The target is a MarR family DNA-binding transcriptional regulator from Micromonospora, or possibly one domain of it.

Target sequence: MSDGVARDLRLVVGRLARRLRQLHAAEHEGDRTSFIELGVLTRLVREGPSSPTRLAAGERVTSQAVTAAVSELVHRGHLRRRPDPDDGRRVLVEVTDTGRAALHAREQVLGDRLAHVVAGLTAAERTHLASVIPLLEKVADEL

Starting minibinder sequence: MLLLEIRYAEDGVLAIIDAYRDEDGNEKYFIDVYLLGEGATIEDEFLAQPVEIVGVSGYTEEEAKELAKELVKEVIEKLQ

Here is the predicted structure of the unmutated complex.
Amino acid sequence: MSDGVARDLRLVVGRLARRLRQLHAAEHEGDRTSFIELGVLTRLVREGPSSPTRLAAGERVTSQAVTAAVSELVHRGHLRRRPDPDDGRRVLVEVTDTGRAALHAREQVLGDRLAHVVAGLTAAERTHLASVIPLLEKVADEL
Amino acid sequence: MLLLEIRYAEDGVLAIIDAYRDEDGNEKYFIDVYLLGEGATIEDEFLAQPVEIVGVSGYTEEEAKELAKELVKEVIEKLQ
């Protein structure tokens, strides 16, 4: 059994994931897209209001980098700070409606571009791709 | 169409430079910057945490490489 298939799969999936991140994050020429900021937004949408300390605890980056990302998102109006109802001396960070809309809009762009690329495949190619997806799910489950 | 891919790493920070040609024949570069985890190689961005991406048009390959070096230096200083 060839180790070449496993190696090729690893490389292709990595390349595809990188391309998807490029499409999701970088829409405008010259704009820098921070994945730290995107990660903070995504986590807050999923989990609700949180403190900067708690947001940093699950990341590979420093608390300083997370604090800077929160500050930038607050400046842009995507997050806001509010007092912690359980400890009025602390603050929580939460997503605004503007922040939710911005994240949703980025995710829509990704979906539209994938659909466009898939529509450009031949019918045979689309059928083959569709048959491979369950195999990829099986591989992911057993890792 | 992907024209080339260049990988550059310094002090635990990886940049991947991808060049694409658009429908009008113009080259566009994406520079993806990552933090490398312990044990990660420059070949395995799965083990790396993405930090930021910049896309530019009208750059030469050398200009894209210089931008990548600048971004890597900034990340090293910012996240050290």
């Amino acid at each position: 059994m060839s180790d070449g298939v496993a190696r090729d799969l690893r490389l292709v999936v990595g390349r595809l994931a990188r391309r998807l991140r490029q499409l999701h994050a970088a829409e405008h020429e010259g704009d820098r897209t921070s994945f730290i900021e995107l990660g903070v937004l995504t986590r807050l949408v999923r989990e609700g209001p949180s403190s900067p300390t708690r947001l940093a605890a699950g990341e590979r980056v420093t608390s300083q980098a997370v604090t800077a990302a929160v500050s930038e998102l607050v400046h842009r109006g995507h997050l806001r700070r509010r007092p912690d109802p359980d400890d009025g001396r602390r603050v929580l960070v939460e997503v605004t409606d503007t922040g939710r809309a911005a994240l949703h809009a980025r995710e829509q762009v990704l979906g539209d571009r994938l659909a466009h690329v898939v529509a450009g495949l031949t019918a045979a190619e689309r059928t083959h791709l569709a048959s491979v997806i369950p195999l990829l799910e099986k591989v992911a489950d057993e890792l | 169409m992907l024209l080339l891919e260049i990988r550059y790493a310094e002090d635990g920070v990886l940049a991947i430079i991808d060049a694409y040609r658009d429908e009008d024949g113009n080259e566009k570069y994406f520079i993806d910057v990552y933090l490398l985890g312990e044990g990660a190689t420059i070949e395995d961005e799965f083990l790396a945490q993405p930090v930021e991406i910049v896309g530019v048009s009208g750059y030469t390959e050398e200009e894209a490489k210089e931008l990548a070096k600048e971004l890597v230096k900034e990340v090293i200083e910012k996240l050290q």

All structures and effects described here are computed predictions, not experimental measurements.

## Design 1: positions 2 and 55

The first design changes the binder's leucine 2 to glutamate and glycine 55 to serine. In the starting sequence, our first baseline, Leu2 rests against the target's Arg15, and Gly55 makes a backbone hydrogen bond with the target's Gly30.

The predicted verdict is that the pair destabilizes binding, so the baseline stays. No reliable bound structure emerges, and either substitution could be responsible.

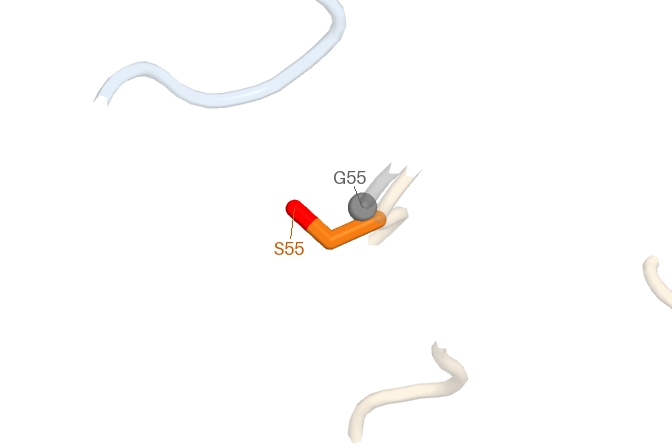
Glycine 55 to serine, overlaid on the baseline's pose, with the old side chain gray, the new one orange and no target residue (blue in close-ups) near enough to draw. Dashes in these pictures mark polar contacts in a single prediction; the text counts only contacts that most of the models share.

## Design 2: position 46

Here phenylalanine 46 becomes tyrosine. Phe46 sits in a binder loop and lies against Arg10, Val13 and Gly14 on a target helix.

With this substitution, affinity will probably stay about where it is, and we keep the baseline. Tyr46 holds on to the target's Arg10 but not the other residues, which suggests that the ring's wider contacts contribute little.

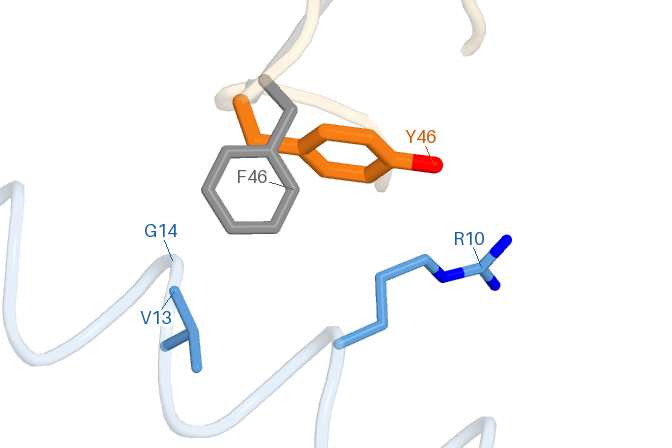
Phenylalanine 46 to tyrosine, with the target's Arg10, Val13 and Gly14.

## Design 3: positions 20 and 37

This design takes tyrosine 20 to lysine and glycine 37 to proline. Tyr20, on the binder's second strand, packs against the target's Arg19, while Gly37, in a loop, only grazes the target's Arg60.

The variant is predicted to engage the target about as strongly as the baseline does, and it is not kept. Lys20 just brushes Arg19, and Pro37 is as marginal as the glycine was. The binder's Asp18 gains a salt bridge to the target's Arg19, which may offset the lost packing.

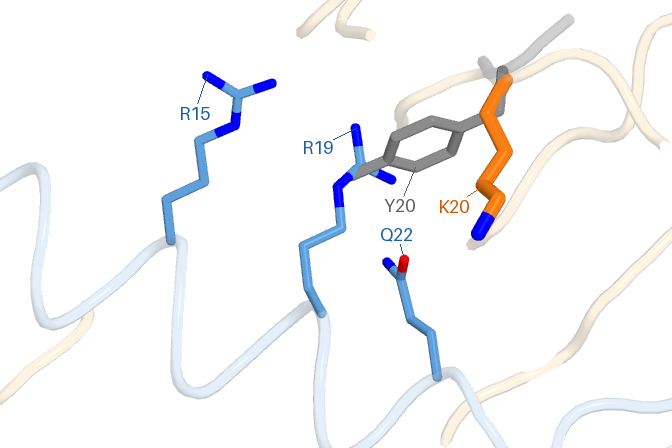
Tyrosine 20 to lysine, with the target's Arg15, Arg19 and Gln22.

## Design 4: positions 44 and 52

Two acidic binder residues change length: aspartate 44 to glutamate and glutamate 52 to aspartate. Asp44, in a loop, forms a salt bridge with the target's Arg10. Glu52, on the fourth strand, forms one with the target's Arg32.

Modelled affinity appears lower than that of the baseline, which stands, and the binder has no dependable placement. Both charges are preserved, so side-chain reach may matter at one or both sites.

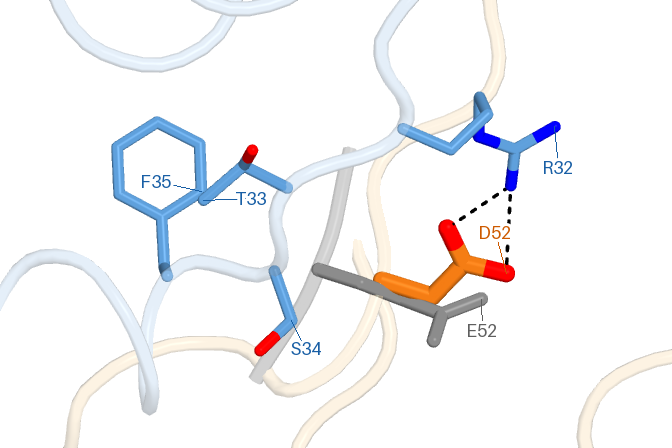
Glutamate 52 to aspartate, with the target's Arg32, Thr33, Ser34 and Phe35.

## Design 5: positions 52 and 55

Next come glutamate 52 to alanine and glycine 55 to arginine. Both lie on the binder strand that pairs with a target loop, Glu52 bridging to the target's Arg32 and Gly55 hydrogen bonding to its Gly30.

Predicted binding moves sharply downward, and the design is dropped. The bound arrangement is uncertain. Alanine cannot make the salt bridge, and a bulky arginine might crowd the paired backbones, but the two effects cannot be separated.

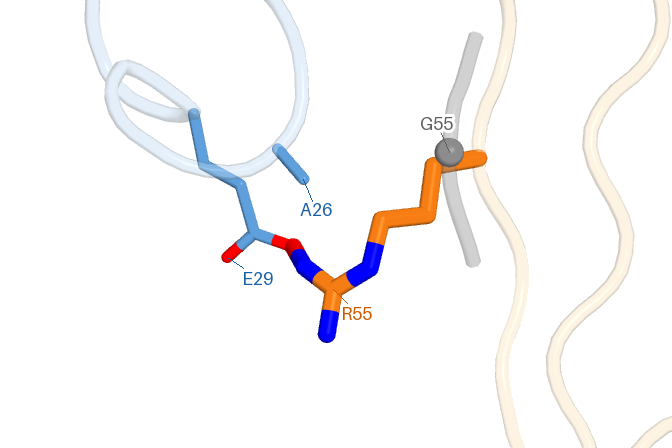
Glycine 55 to arginine, with the target's Ala26 and Glu29.

## Design 6: positions 53 and 71

The substitutions are isoleucine 53 to tyrosine and leucine 71 to aspartate. Ile53 nestles against the target's Arg21, Gln22 and Phe35, and its backbone hydrogen bonds to the target's Thr33. Leu71, on the binder's helix, has only slight contact with the target's Arg32.

The pair is computed to destabilize binding, leaving the baseline in place. No trustworthy complex is found. Tyrosine may be too large for the space, or aspartate, a poor helix former, may unsettle the binder's fold.

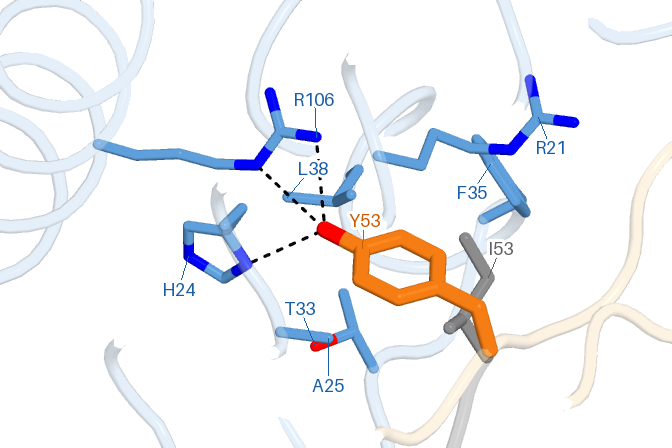
Isoleucine 53 to tyrosine, among target residues including Arg21, Ala25, Thr33 and Phe35.

## Design 7: positions 54 and 55

This design changes valine 54 to alanine and glycine 55 to proline. Val54 leans on the target's Arg32, and Gly55 has its backbone bond to the target's Gly30.

With both in place, affinity will probably hold roughly steady, so neither carries forward. Ala54 hardly reaches Arg32. Pro55, which has no amide hydrogen, loses the backbone bond but packs against the target's Ala25 and Asp31. The binder's Ser57 lets go of the target's Glu29, while its Lys78 gains a backbone bond to the target's Thr62. Gains and losses seem to cancel.

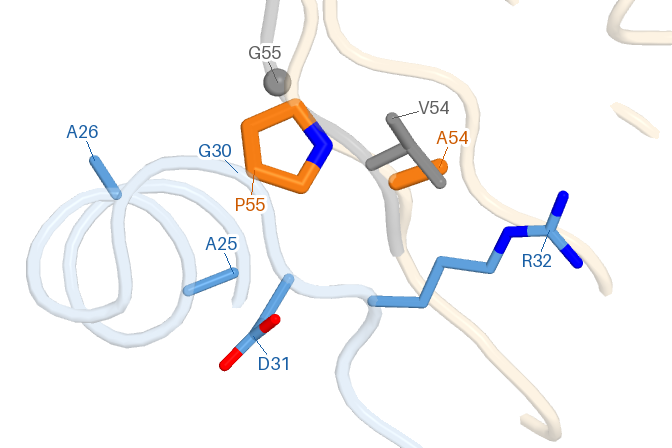
Glycine 55 to proline and valine 54 to alanine, with the target's Ala25, Ala26, Gly30, Asp31 and Arg32.

## Design 8: positions 16 and 71

Now isoleucine 16 becomes alanine and leucine 71 becomes phenylalanine. Ile16, on the second strand, packs against the target's Arg18, and Leu71 skims the target's Arg32.

In the prediction, this variant holds the target about as firmly as the baseline, which remains. Ala16 has no lasting contact, whereas Phe71 settles against Arg32. The binder's Glu5 loses its salt bridge to the target's Arg18, and its Asp32 gains one to the target's Arg21. This looks like another even trade.

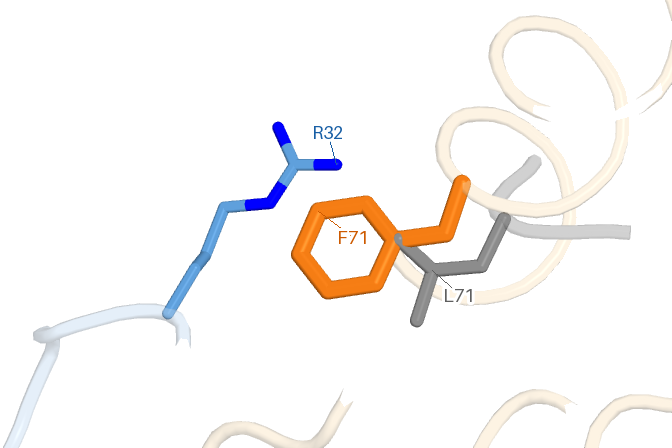
Leucine 71 to phenylalanine, with the target's Arg32.

## Design 9: position 20

A single substitution takes tyrosine 20 to arginine, replacing the binder ring that lies against the target's Arg19.

Computed affinity appears higher, and this design becomes the baseline. Arg20 still packs against Arg19, despite their like charges, and adds a hydrogen bond to the target's Gln22. The binder's Leu2 leaves the target's Arg15. Lysine gave no gain in design 3, albeit alongside another substitution, so the benefit probably comes from arginine's flat, hydrogen-bonding guanidinium group more than from its charge.

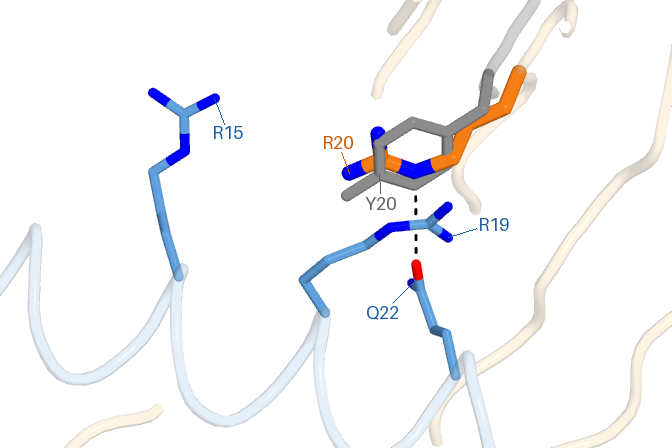
Tyrosine 20 to arginine, with the target's Arg15, Arg19 and Gln22.

## Design 10: position 63

Here glutamate 63 becomes glutamine. Glu63 is on the binder's helix and makes no consistent contact with the target.

The predicted direction for binding is steeply downward, so the Arg20 baseline stays. The complex can no longer be modelled with confidence, and the interface contacts do not explain why.

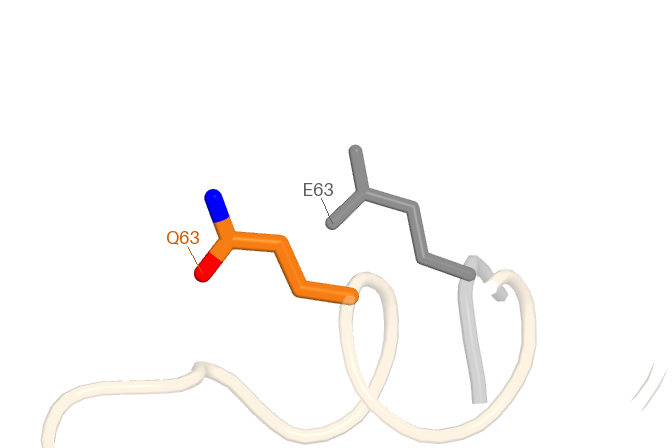
Glutamate 63 to glutamine, with no target residue near enough to draw.

## Design 11: positions 51 and 52

This design changes valine 51 to threonine and glutamate 52 to phenylalanine. Val51 makes a backbone hydrogen bond with the target's Phe35 and touches its Ile36. Glu52 both packs against and forms a salt bridge with the target's Arg32.

The computed verdict is strongly destabilizing for binding, and the pair is discarded. No convincing pose results. Every replacement of Glu52 so far has accompanied a predicted loss, which points to its salt bridge, although each came with a second substitution.

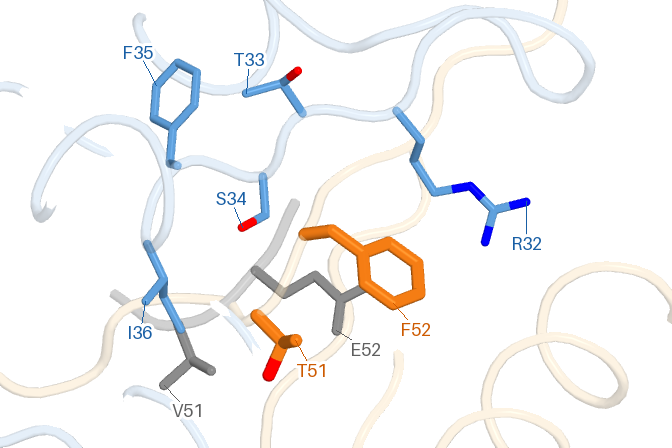
Valine 51 to threonine and glutamate 52 to phenylalanine, with target residues Arg32 through Ile36.

## Design 12: positions 37 and 53

Glycine 37 to proline returns, now with isoleucine 53 to valine. Gly37 lightly touches the target's Arg60. Ile53 contacts the target's Arg21, Gln22 and Phe35 and shares a backbone bond with its Thr33.

With these substitutions, affinity is expected to increase, and both join the baseline. Val53 keeps the backbone bond and packs against Thr33 and Phe35, away from Arg21 and Gln22. The binder's Glu45 adds packing against the target's Arg18, and Pro37 stays peripheral. The smaller valine may let the strand sit more snugly, or proline may stiffen its loop, but neither is tested alone.

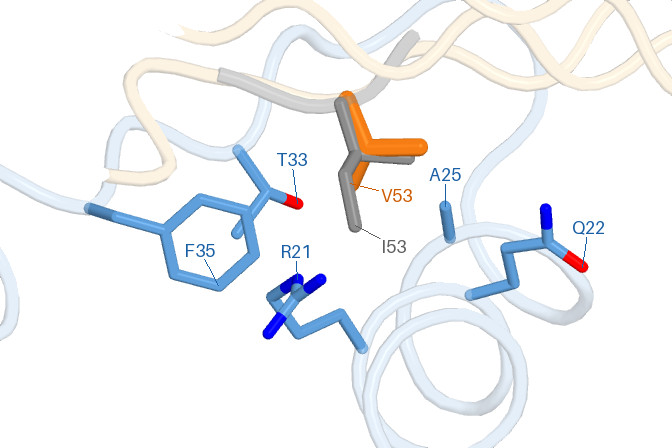
Isoleucine 53 to valine, with the target's Arg21, Gln22, Ala25, Thr33 and Phe35.

## Design 13: positions 46 and 55

The substitutions are phenylalanine 46 to alanine and glycine 55 to alanine. In the current baseline, Phe46 rests on the target's Arg10 and Val13, and Gly55 bonds to the backbone of its Gly30.

The variant is predicted to engage the target more strongly, making it the new baseline. Ala55 keeps the backbone bond and adds packing against the target's Ala25. Ala46 still touches the target's Arg10, now joined by the binder's Leu47. The binder's Lys28 also meets the target's Glu29, though its Ser57 loses a backbone bond there. A methyl group plausibly fills a small gap at position 55, but the credit belongs to the pair.

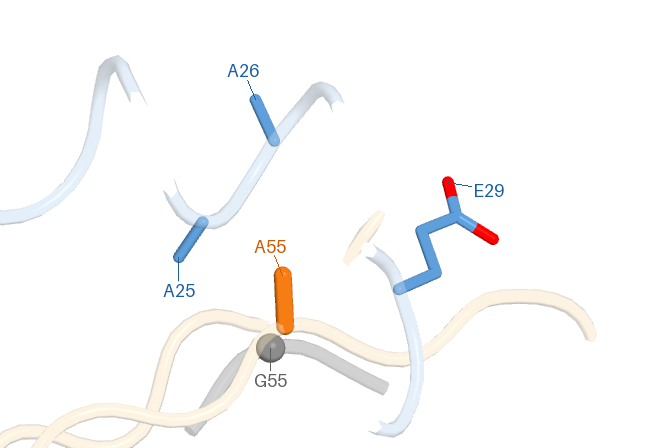
Glycine 55 to alanine, with the target's Ala25, Ala26 and Glu29.

## Design 14: positions 32 and 70

This design takes aspartate 32 to asparagine and glutamate 70 to lysine. The binder's Asp32, on the third strand, packs against the target's Arg18 and hydrogen bonds to its Gln22. Glu70, on the helix, has no persistent target contact.

Modelled affinity seems about the same, so the baseline is unchanged. Asn32 preserves both interactions, and Lys70 stays out of the interface. Position 32 apparently can do its job without a negative charge.

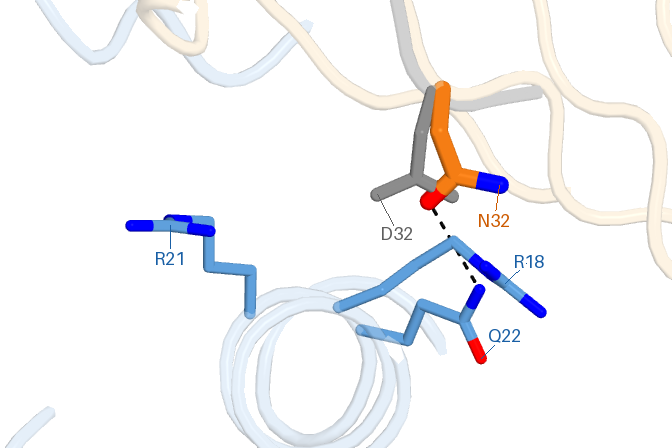
Aspartate 32 to asparagine, with the target's Arg18, Arg21 and Gln22.

## Design 15: position 57

Here serine 57 becomes lysine. Ser57, in a binder loop, hydrogen bonds to the target's Glu29.

Predicted binding heads downward, and serine is retained. Although its charge is complementary, Lys57 scarcely reaches Glu29, and the binder's Lys28 loses its salt bridge and packing with that residue. The binder's Leu71 also leaves the target's Arg32. A short hydroxyl side chain seems to fit better than a second lysine, which may compete with the first.

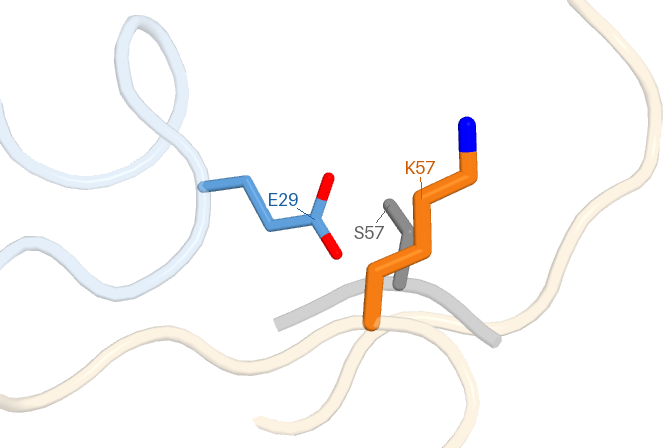
Serine 57 to lysine, with the target's Glu29.

## Design 16: positions 30 and 46

The substitutions are phenylalanine 30 to tyrosine and alanine 46 to glutamine. Phe30, on the binder's third strand, lies against the target's Gln22 and Ala26, and Ala46 touches its Arg10.

The pair is predicted to be strongly destabilizing for binding and is not kept. Both new residues retain the old partners, but the binder's Lys28 parts from the target's Glu29, and its Leu47 from the target's Arg10. The added polar groups may disturb their neighbors, though the contacts only partly explain so large a drop.

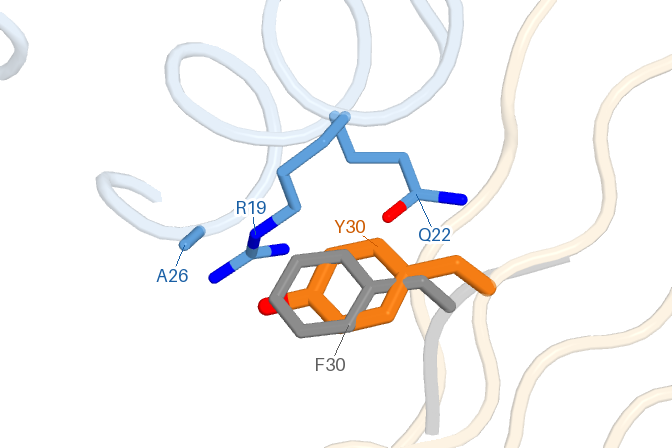
Phenylalanine 30 to tyrosine, with the target's Arg19, Gln22 and Ala26.

## What the predictions favor

The best overall is design 13, which carries tyrosine 20 to arginine, glycine 37 to proline, phenylalanine 46 to alanine, isoleucine 53 to valine and glycine 55 to alanine. It is predicted to bind far better than the starting design, with a confidently modelled interface.

Final sequence: MLLLEIRYAEDGVLAIIDARRDEDGNEKYFIDVYLLPEGATIEDEALAQPVEVVAVSGYTEEEAKELAKELVKEVIEKLQ

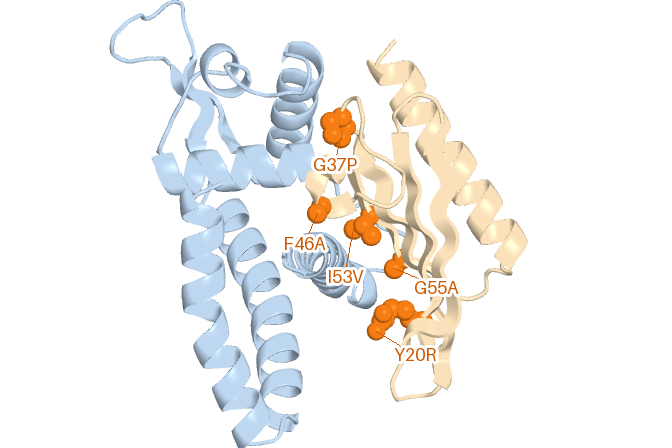
The final complex, with the target pale blue, the binder pale orange and side chains that differ from the start as orange spheres.

The predictions favor a binder strand that pairs with the target's loop, with backbone bonds from binder positions 51, 53 and 55 to the target's Phe35, Thr33 and Gly30. Compact nonpolar side chains suit this strand, with valine at 53 and alanine at 55 both packing against the target's Ala25.

The target's arginines call for acidic partners: the binder's Glu5, Asp18 and Glu45 for Arg18, its Asp44 for Arg10, and its Glu52 and Glu74 for Arg32. Charge is not the whole story, since the models prefer arginine at binder position 20, beside the target's Arg19, and accept asparagine at 32. They also favor the binder's Phe30 against the target's Gln22 and Ala26, and its Lys28 and Ser57 at the target's Glu29. Binder position 46 needs no aromatic ring.

The clearest things to avoid in the binder are lysine at 57 and glutamine at 63, each predicted to weaken binding on its own. Paired substitutions also argue, less firmly, against replacing Glu52, putting tyrosine at 53 or serine or arginine at 55, and combining tyrosine at 30 with glutamine at 46.